# Designing a nanobody against ArsD

The target is the arsenite efflux transporter metallochaperone ArsD from Jeotgalibacillus.

Target sequence: MKKIQIFDPAMCCSTGVCGTSFDPDLPRVASVVSFLKQKNYPIERFNLTSEPHRFVENKTVQEALAKNPEGLPFTLVEGVIVQEGTYLSNQAFSEVTGIAADQFPSAGDAPKQKIRLSIQ

Starting nanobody, numbered sequentially along the chain: QVQLVESGGGLVQAGDSLTLSCAASGRTSSIFTLGWFRQHPGKEREFVASIYAHADDPYYADSVKGRFTISRDDVKNMVYLQMNSLKPEDTAVYYCAASRILGERVREEDVNYWGQGTQVTVSS

Predicted starting complex, target first:
């Protein structure tokens, strides 16, 4: 399995600190990451506000930020940057993971709620 | 292009407190680490404190730990240095610094933008 790492920009706007731009892909990517983690796929996601040390320790990310400080988010596959400035599409996630694209949640589909099934 | 302007320096007595301010303007989105350096007369600039531009992780030189506090206000694009229990040895020109490099301690060679400096004089 190819390890995926996602390095997010600072998101302190979600806490009410910043008045900056909104990325409409955030709910979709959050659903994809949750889905992949449920399948025990090797995926990690780091935020610059809460986990700055993860950015500091990764030389690939450090070098990319030095070249393009506005280049976040970064997506790495096996330690190599494959996407800058935006997130992978669900089709791109399918190609990297080998999981069929129709299994991925869409932005319009709520995840199957455990509460809705009365088991969570 | 980032511009940094310090203020709040002055003459104080040993044991006093003083707060330095640094106003940042321009393309601040490229800045990942903010900090303060100081230069004693006839000496090289030395690191005092730093903070990540997007997180609340501060770092301090050993000589100021427990006495100085660095903080920031993202809305105002301000960086502060609260200096308590000042000593004559703290007498220096204090410089605000900004770096495009995300690091725990900012090295002088990694600073991309400097302020003009503000004088702090602590009399015994």
């Amino acid at each position: 399995m190819k390890k995926i790492q996602i390095f997010d920009p600072a998101m302190c706007c979600s806490t009410g600190v910043c008045g900056t731009s909104f990325d409409p892909d955030l709910p979709r990517v959050a659903s994809v990451v949750s889905f992949l983690k449920q399948k025990n796929y090797p995926i990690e996601r780091f935020n610059l506000t809460s986990e700055p040390h993860r950015f500091v320790e990764n030389k690939t990310v450090q070098e990319a930020l030095a070249k393009n400080p506005e280049g976040l988010p970064f997506t790495l596959v096996e330690g190599v940057i494959v996407q800058e400035g935006t997130y992978l599409s669900n089709q791109a996630f399918s190609e990297v993971t080998g999981i069929a694209a129709d299994q991925f949640p869409s932005a319009g589909d709520a995840p199957k709620q455990k509460i809705r099934l009365s088991i969570q | 292009q980032v511009q940094l302007v310090e203020s709040g320096g002055g003459l104080v007595q040993a044991g006093d407190s003083l707060t330095l301010s640094c106003a940042a303007s321009g393309r601040t989105s490229s800045i990942f680490t903010l900090g303060w350096f100081r230069q004693h007369p006839g000496k090289e600039r030395e690191f005092v404190a730093s903070i990540y531009a997007h997180a609340d992780d501060p770092y301090y030189a050993d000589s100021v730990k427990g006495r100085f506090t660095i903080s920031r206000d993202d809305v105002k694009n301000m960086v502060y240095l609260q200096m308590n229990s000042l000593k004559p040895e703290d007498t220096a020109v204090y410089y605000c610094a900004a770096s495009r490099i995300l690091g725990e301690r900012v090295r002088e060679e990694d600073v991309n933008y400097w302020g003009q400096g503000t004088q702090v004089t602590v009399s015994s």

All structures and binding outcomes here are computed, not measured.

## Step 1

The starting binder has no reliable modelled position on the target. What happens with leucine in place of both its Ser29, in CDR1, and its Tyr52, in CDR2?

Predicted affinity is lower, so the starting design remains the baseline. The variant cannot be placed reliably either, leaving no contacts to explain the result.

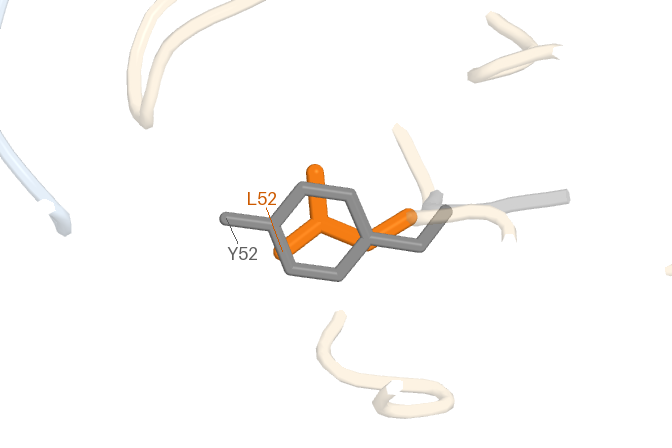
Leucine (orange) in place of Tyr52 (gray), with the old binder laid onto the new pose; target residues, blue in close-ups, are too distant to appear here. Only one of the repeated predictions is pictured each time, with dashes for its possible hydrogen bonds; only those that persist from model to model count as bonds in the text.

## Step 2

Still without known contacts, what about glycine in place of the binder's Tyr52 and aspartate in place of Leu102, in CDR3?

This is a predicted loss, and neither substitution stays. The binding geometry remains uncertain, and so does the cause.

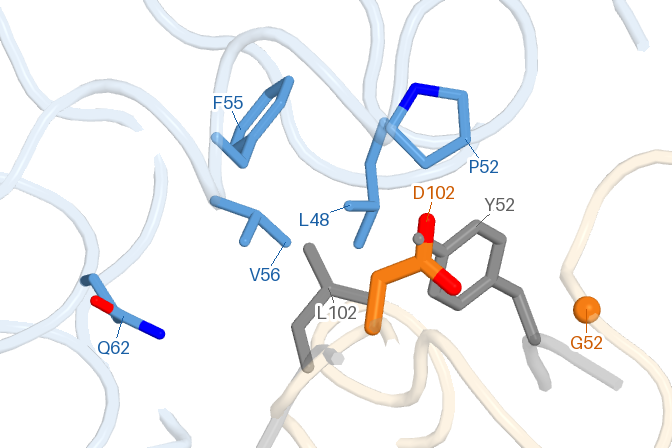
Aspartate in place of Leu102 and glycine in place of Tyr52, with target Leu48, Pro52, Phe55, Val56 and Gln62.

## Step 3

How does the same baseline fare with glycine in place of Ser30, in CDR1, and tyrosine in place of Leu102?

The variant is expected to be a weaker binder and is set aside. Again, there is no trustworthy interface to interpret.

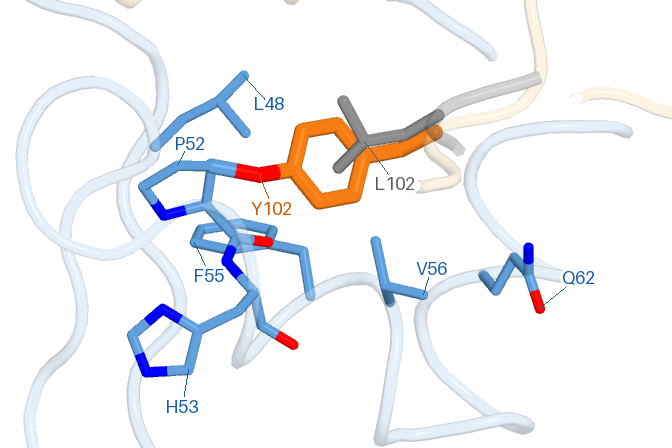
Tyrosine in place of Leu102, with target Leu48, Pro52, His53, Phe55, Val56 and Gln62.

## Step 4

What if the only substitution is isoleucine in place of the binder's Ser30, whose contacts are unknown?

Predicted affinity is higher, and Ile30 enters the baseline. The binder now has a credible position, with Ile30 against target Pro69 and Glu70. A branched hydrocarbon probably covers the proline ring and the glutamate's carbon chain better than a small, polar serine can.

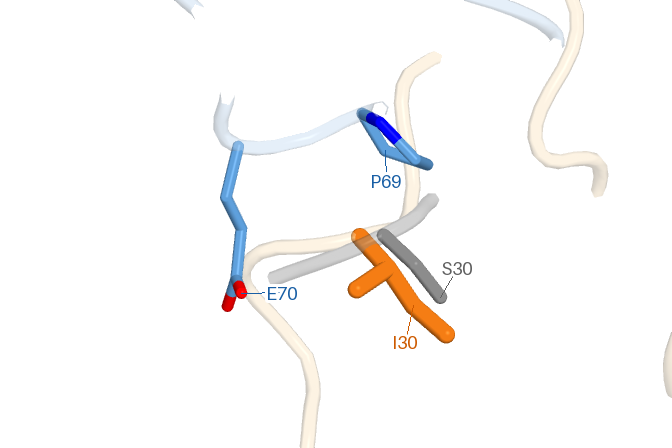
Isoleucine in place of Ser30, with target Pro69 and Glu70.

## Step 5

Phe32 in CDR1 touches target Leu48, Leu65 and Pro69, while Arg105 in CDR3 has no consistent partner. What follows from leucine in place of Phe32 and tyrosine in place of Arg105?

The pair brings a predicted gain, and both carry forward. Leu32 keeps target Leu65 and Pro69 but leaves Leu48, Tyr105 makes no lasting contact, and binder Arg100 loses a hydrogen bond to the backbone of target Ala66. Leucine may fit this nonpolar patch more easily, but the contacts do not explain the gain.

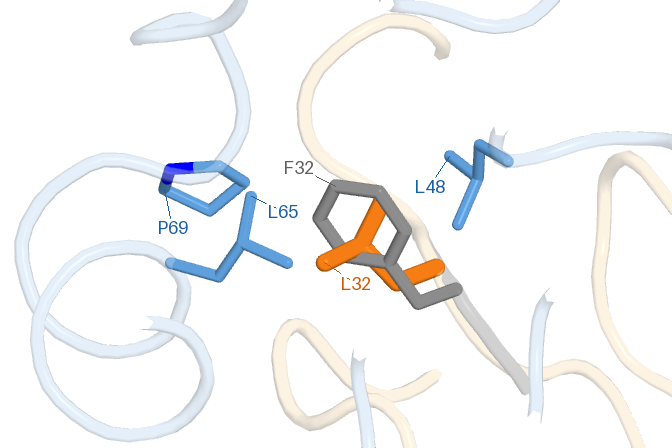
Leucine in place of Phe32, with target Leu48, Leu65 and Pro69.

## Step 6

In CDR3, Ile101 rests on target Ala66, and Val106 has no regular contact. What would you expect from arginine in place of Ile101 and proline in place of Val106?

This design is expected to be a stronger binder and becomes the baseline. Arg101 still meets Ala66 and adds a salt bridge to Glu63 on the same target helix. That charge pairing is a plausible cause, though Pro106, without engaging the target, might contribute by stiffening the loop.

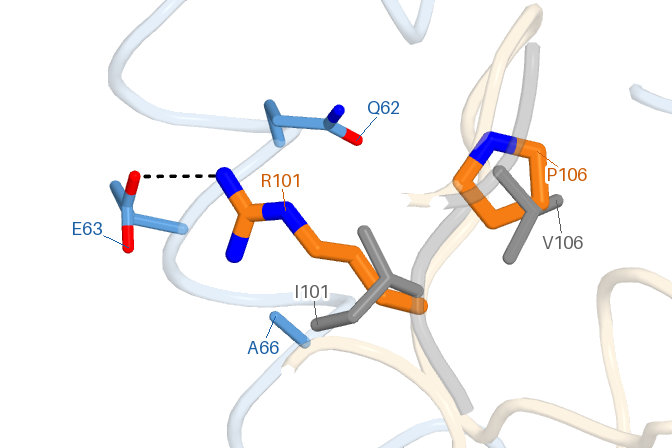
Arginine in place of Ile101 and proline in place of Val106, with target Gln62, Glu63 and Ala66.

## Step 7

His54 in CDR2 touches target Ala10 and Leu48, and its backbone hydrogen-bonds to Thr49. Arg100 in CDR3 lies against target Pro69. What does methionine in place of each do?

Predicted affinity is much lower, and the baseline stands. The binder no longer settles convincingly on the target, and either substitution could be responsible.

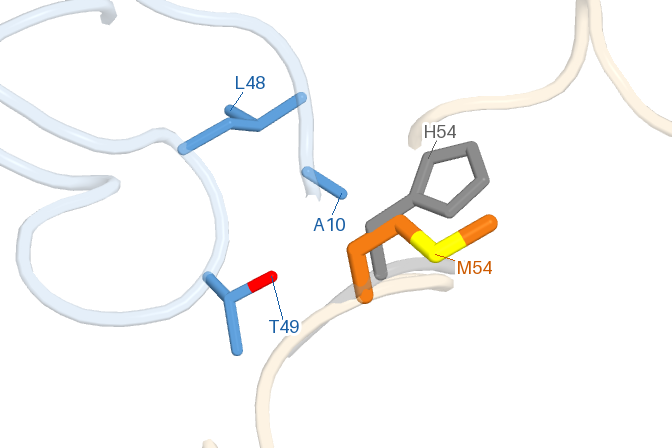
Methionine in place of His54, with target Ala10, Leu48 and Thr49.

## Step 8

What about methionine in place of His54 again, now with isoleucine in place of Arg101, the binder's link to target Glu63 and Ala66?

The result is a large predicted loss, so both are dropped. Met54 preserves the histidine's contacts, but Ile101 only grazes target Gln62 and Ala66. The missing salt bridge is a likely cause, although methionine may share the blame.

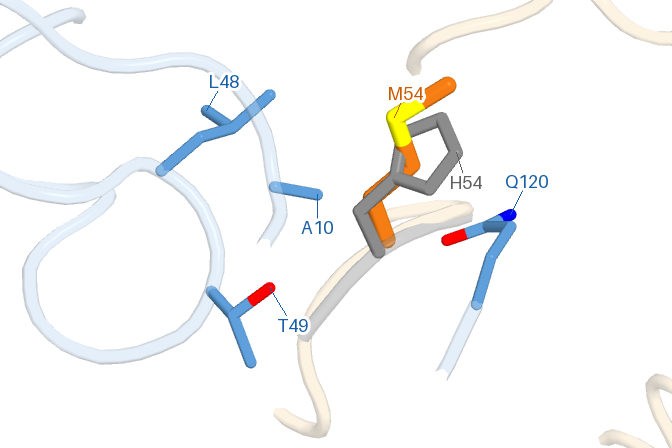
Methionine in place of His54, with target Ala10, Leu48, Thr49 and Gln120.

## Step 9

Thr33 in CDR1 makes no sustained contact with the target. How does valine in place of Thr33 compare?

Predicted affinity is about the same, and threonine stays. Val33 finds no steady partner either, while binder Leu102 loses touch with target Leu48. A similarly shaped side chain seems tolerable at position 33.

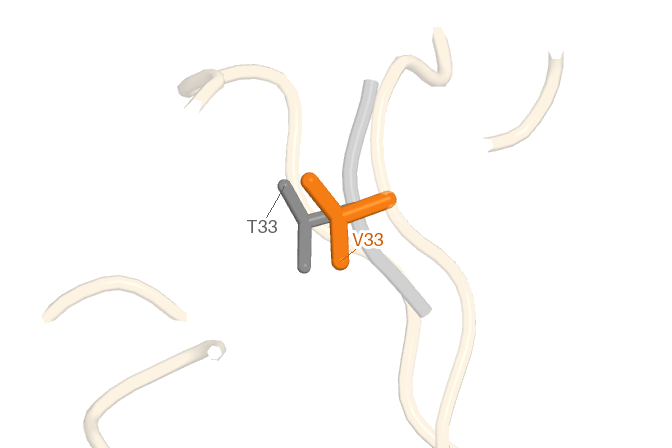
Valine in place of Thr33, with no target residue near enough to draw.

## Step 10

In the current baseline, Ile30 touches target Glu70, and Leu32 touches target Leu65 and Pro69. What comes of leucine in place of Ile30 and arginine in place of Leu32?

The variant is expected to be a far weaker binder and is discarded. Its placement becomes uncertain. A charge on that nonpolar patch is probably costly, though altered branching at position 30 could also matter.

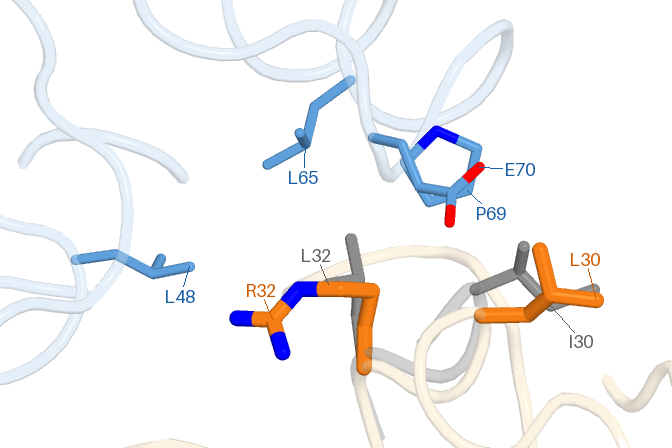
Arginine in place of Leu32 and leucine in place of Ile30, laid onto the earlier design's pose, with target Leu48, Leu65, Pro69 and Glu70.

## Step 11

Return to the binder's contact with target Ala10, Leu48 and Thr49. What happens with alanine in place of His54?

There is essentially no predicted change, and the baseline keeps histidine. Ala54 gives up target Ala10 but retains Leu48 and the backbone hydrogen bond to Thr49, suggesting that the histidine ring adds little.

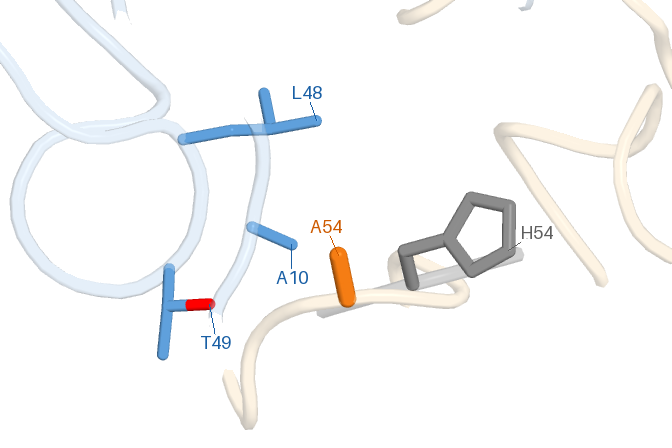
Alanine in place of His54, with target Ala10, Leu48 and Thr49.

## Step 12

Binder Arg101 engages target Glu63 and Ala66. Its neighbour Leu102 sits against target Leu48 and Val56, with a backbone hydrogen bond to Gln62. What is the effect of valine in place of both?

A large predicted loss leaves the baseline as it was. No dependable binding geometry remains. Valine cannot form a salt bridge and has less reach than leucine, so both positions may suffer.

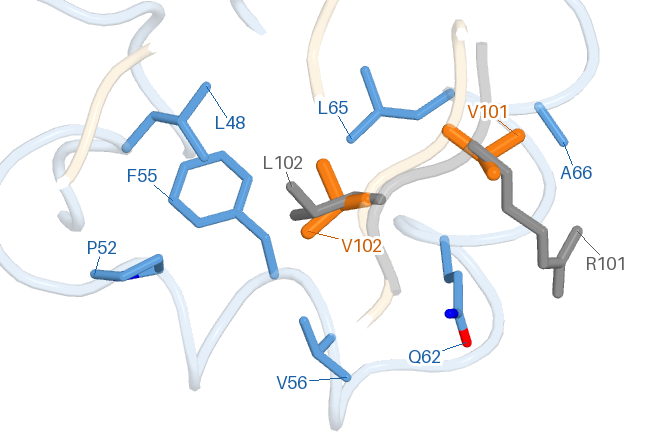
Valine in place of both Arg101 and Leu102, with target residues including Leu48, Val56, Gln62 and Ala66.

## Step 13

Binder Arg100 leans on target Pro69. What changes with lysine in place of Arg100?

Predicted affinity is higher, and Lys100 joins the baseline. It keeps the Pro69 contact, while neighbouring Arg101 now lies against target Gln62 and hydrogen-bonds to it. Lysine's smaller charged tip may let the loop sit better against the helix.

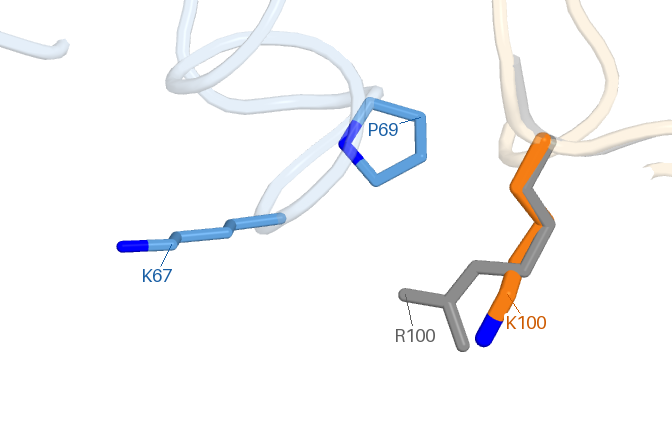
Lysine in place of Arg100, with target Lys67 and Pro69.

## Step 14

And isoleucine in place of Lys100, at that same contact with target Pro69?

This is expected to be a much weaker binder, so lysine stays. Ile100 still touches Pro69, and binder Tyr59 gains a hydrogen bond to target His53, but Arg101 loses its hold on target Gln62. A flexible, positive side chain at 100 may support the loop better than a branched, nonpolar one.

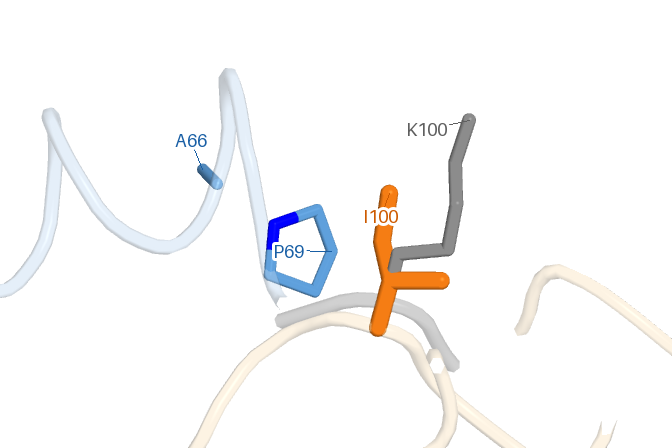
Isoleucine in place of Lys100, with target Ala66 and Pro69.

## Step 15

Binder Ile30 now touches target Pro69 and Glu70, and binder Tyr52 rests on target Pro52. Where do valine in place of Ile30 and leucine in place of Tyr52 lead?

They give a large predicted loss and are not kept. Both new residues retain the old partners, yet binder Arg101 again lets go of target Gln62. Smaller side chains may cover the prolines less well and shift the binder, but their effects cannot be separated.

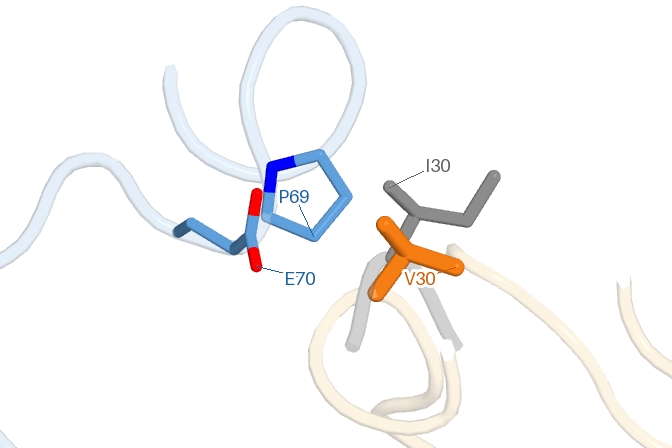
Valine in place of Ile30, with target Pro69 and Glu70.

## Step 16

Binder His54 still meets target Ala10, Leu48 and Thr49. What would glycine in place of His54 do?

Predicted affinity is far lower, and histidine remains. The binder can no longer be positioned with confidence. Since alanine was tolerated, glycine probably removes the last useful side-chain carbon or makes the loop too flexible.

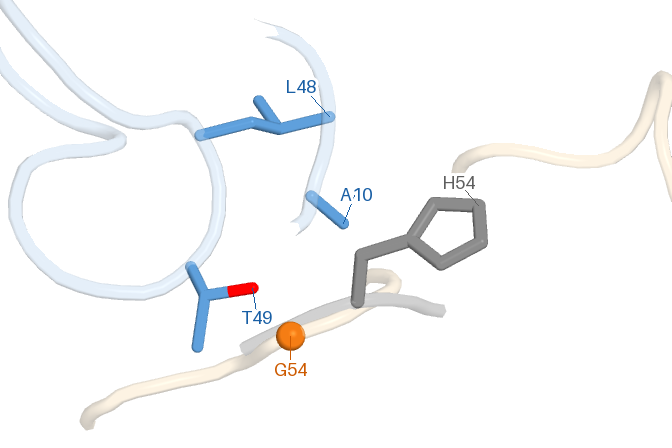
Glycine in place of His54, laid onto the earlier design's pose, with target Ala10, Leu48 and Thr49.

## What the predictions favor

The best design overall comes from step 13 and carries Ile30, Leu32, Lys100, Arg101, Tyr105 and Pro106. It is expected to be a far stronger binder than the start, with moderate confidence in the modelled interface.

Final sequence: QVQLVESGGGLVQAGDSLTLSCAASGRTSIILTLGWFRQHPGKEREFVASIYAHADDPYYADSVKGRFTISRDDVKNMVYLQMNSLKPEDTAVYYCAASKRLGEYPREEDVNYWGQGTQVTVSS

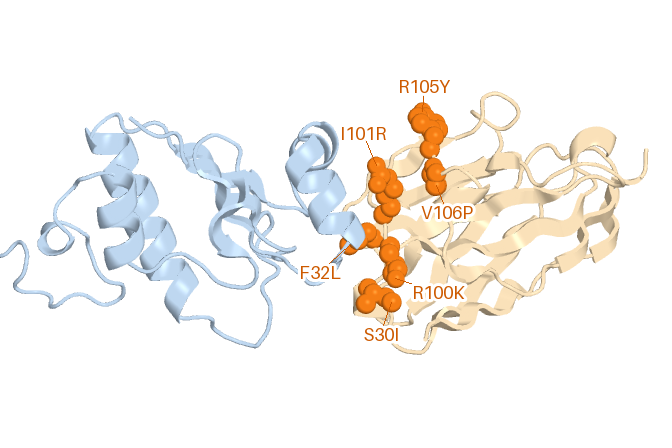
The final complex, with the target pale blue, the binder pale orange and side chains that differ from the start as orange spheres.

In CDR1, the predictions favor nonpolar side chains: isoleucine at 30 against target Pro69 and Glu70, and leucine at 32 against target Leu65 and Pro69. Binder Arg27 and Ser29 add a salt bridge and a hydrogen bond to Glu70.

In CDR2, they favor histidine or alanine at 54, touching target Leu48 with a backbone hydrogen bond to Thr49. Binder Tyr52 and Ala55 cover target Pro52, and binder Asp57 hydrogen-bonds to target His53.

In CDR3, they favor lysine at 100 beside target Pro69, arginine at 101 for target Gln62, Glu63 and Ala66, and leucine at 102 in the target's hydrophobic patch of Leu48, Phe55, Val56 and Leu65.

The predictions argue most directly against glycine at binder position 54 and isoleucine at 100. Arginine at 32, methionine at 54, and replacements for Ile30, Tyr52, Arg101 or Leu102 also look unfavorable, though that evidence comes only from paired substitutions.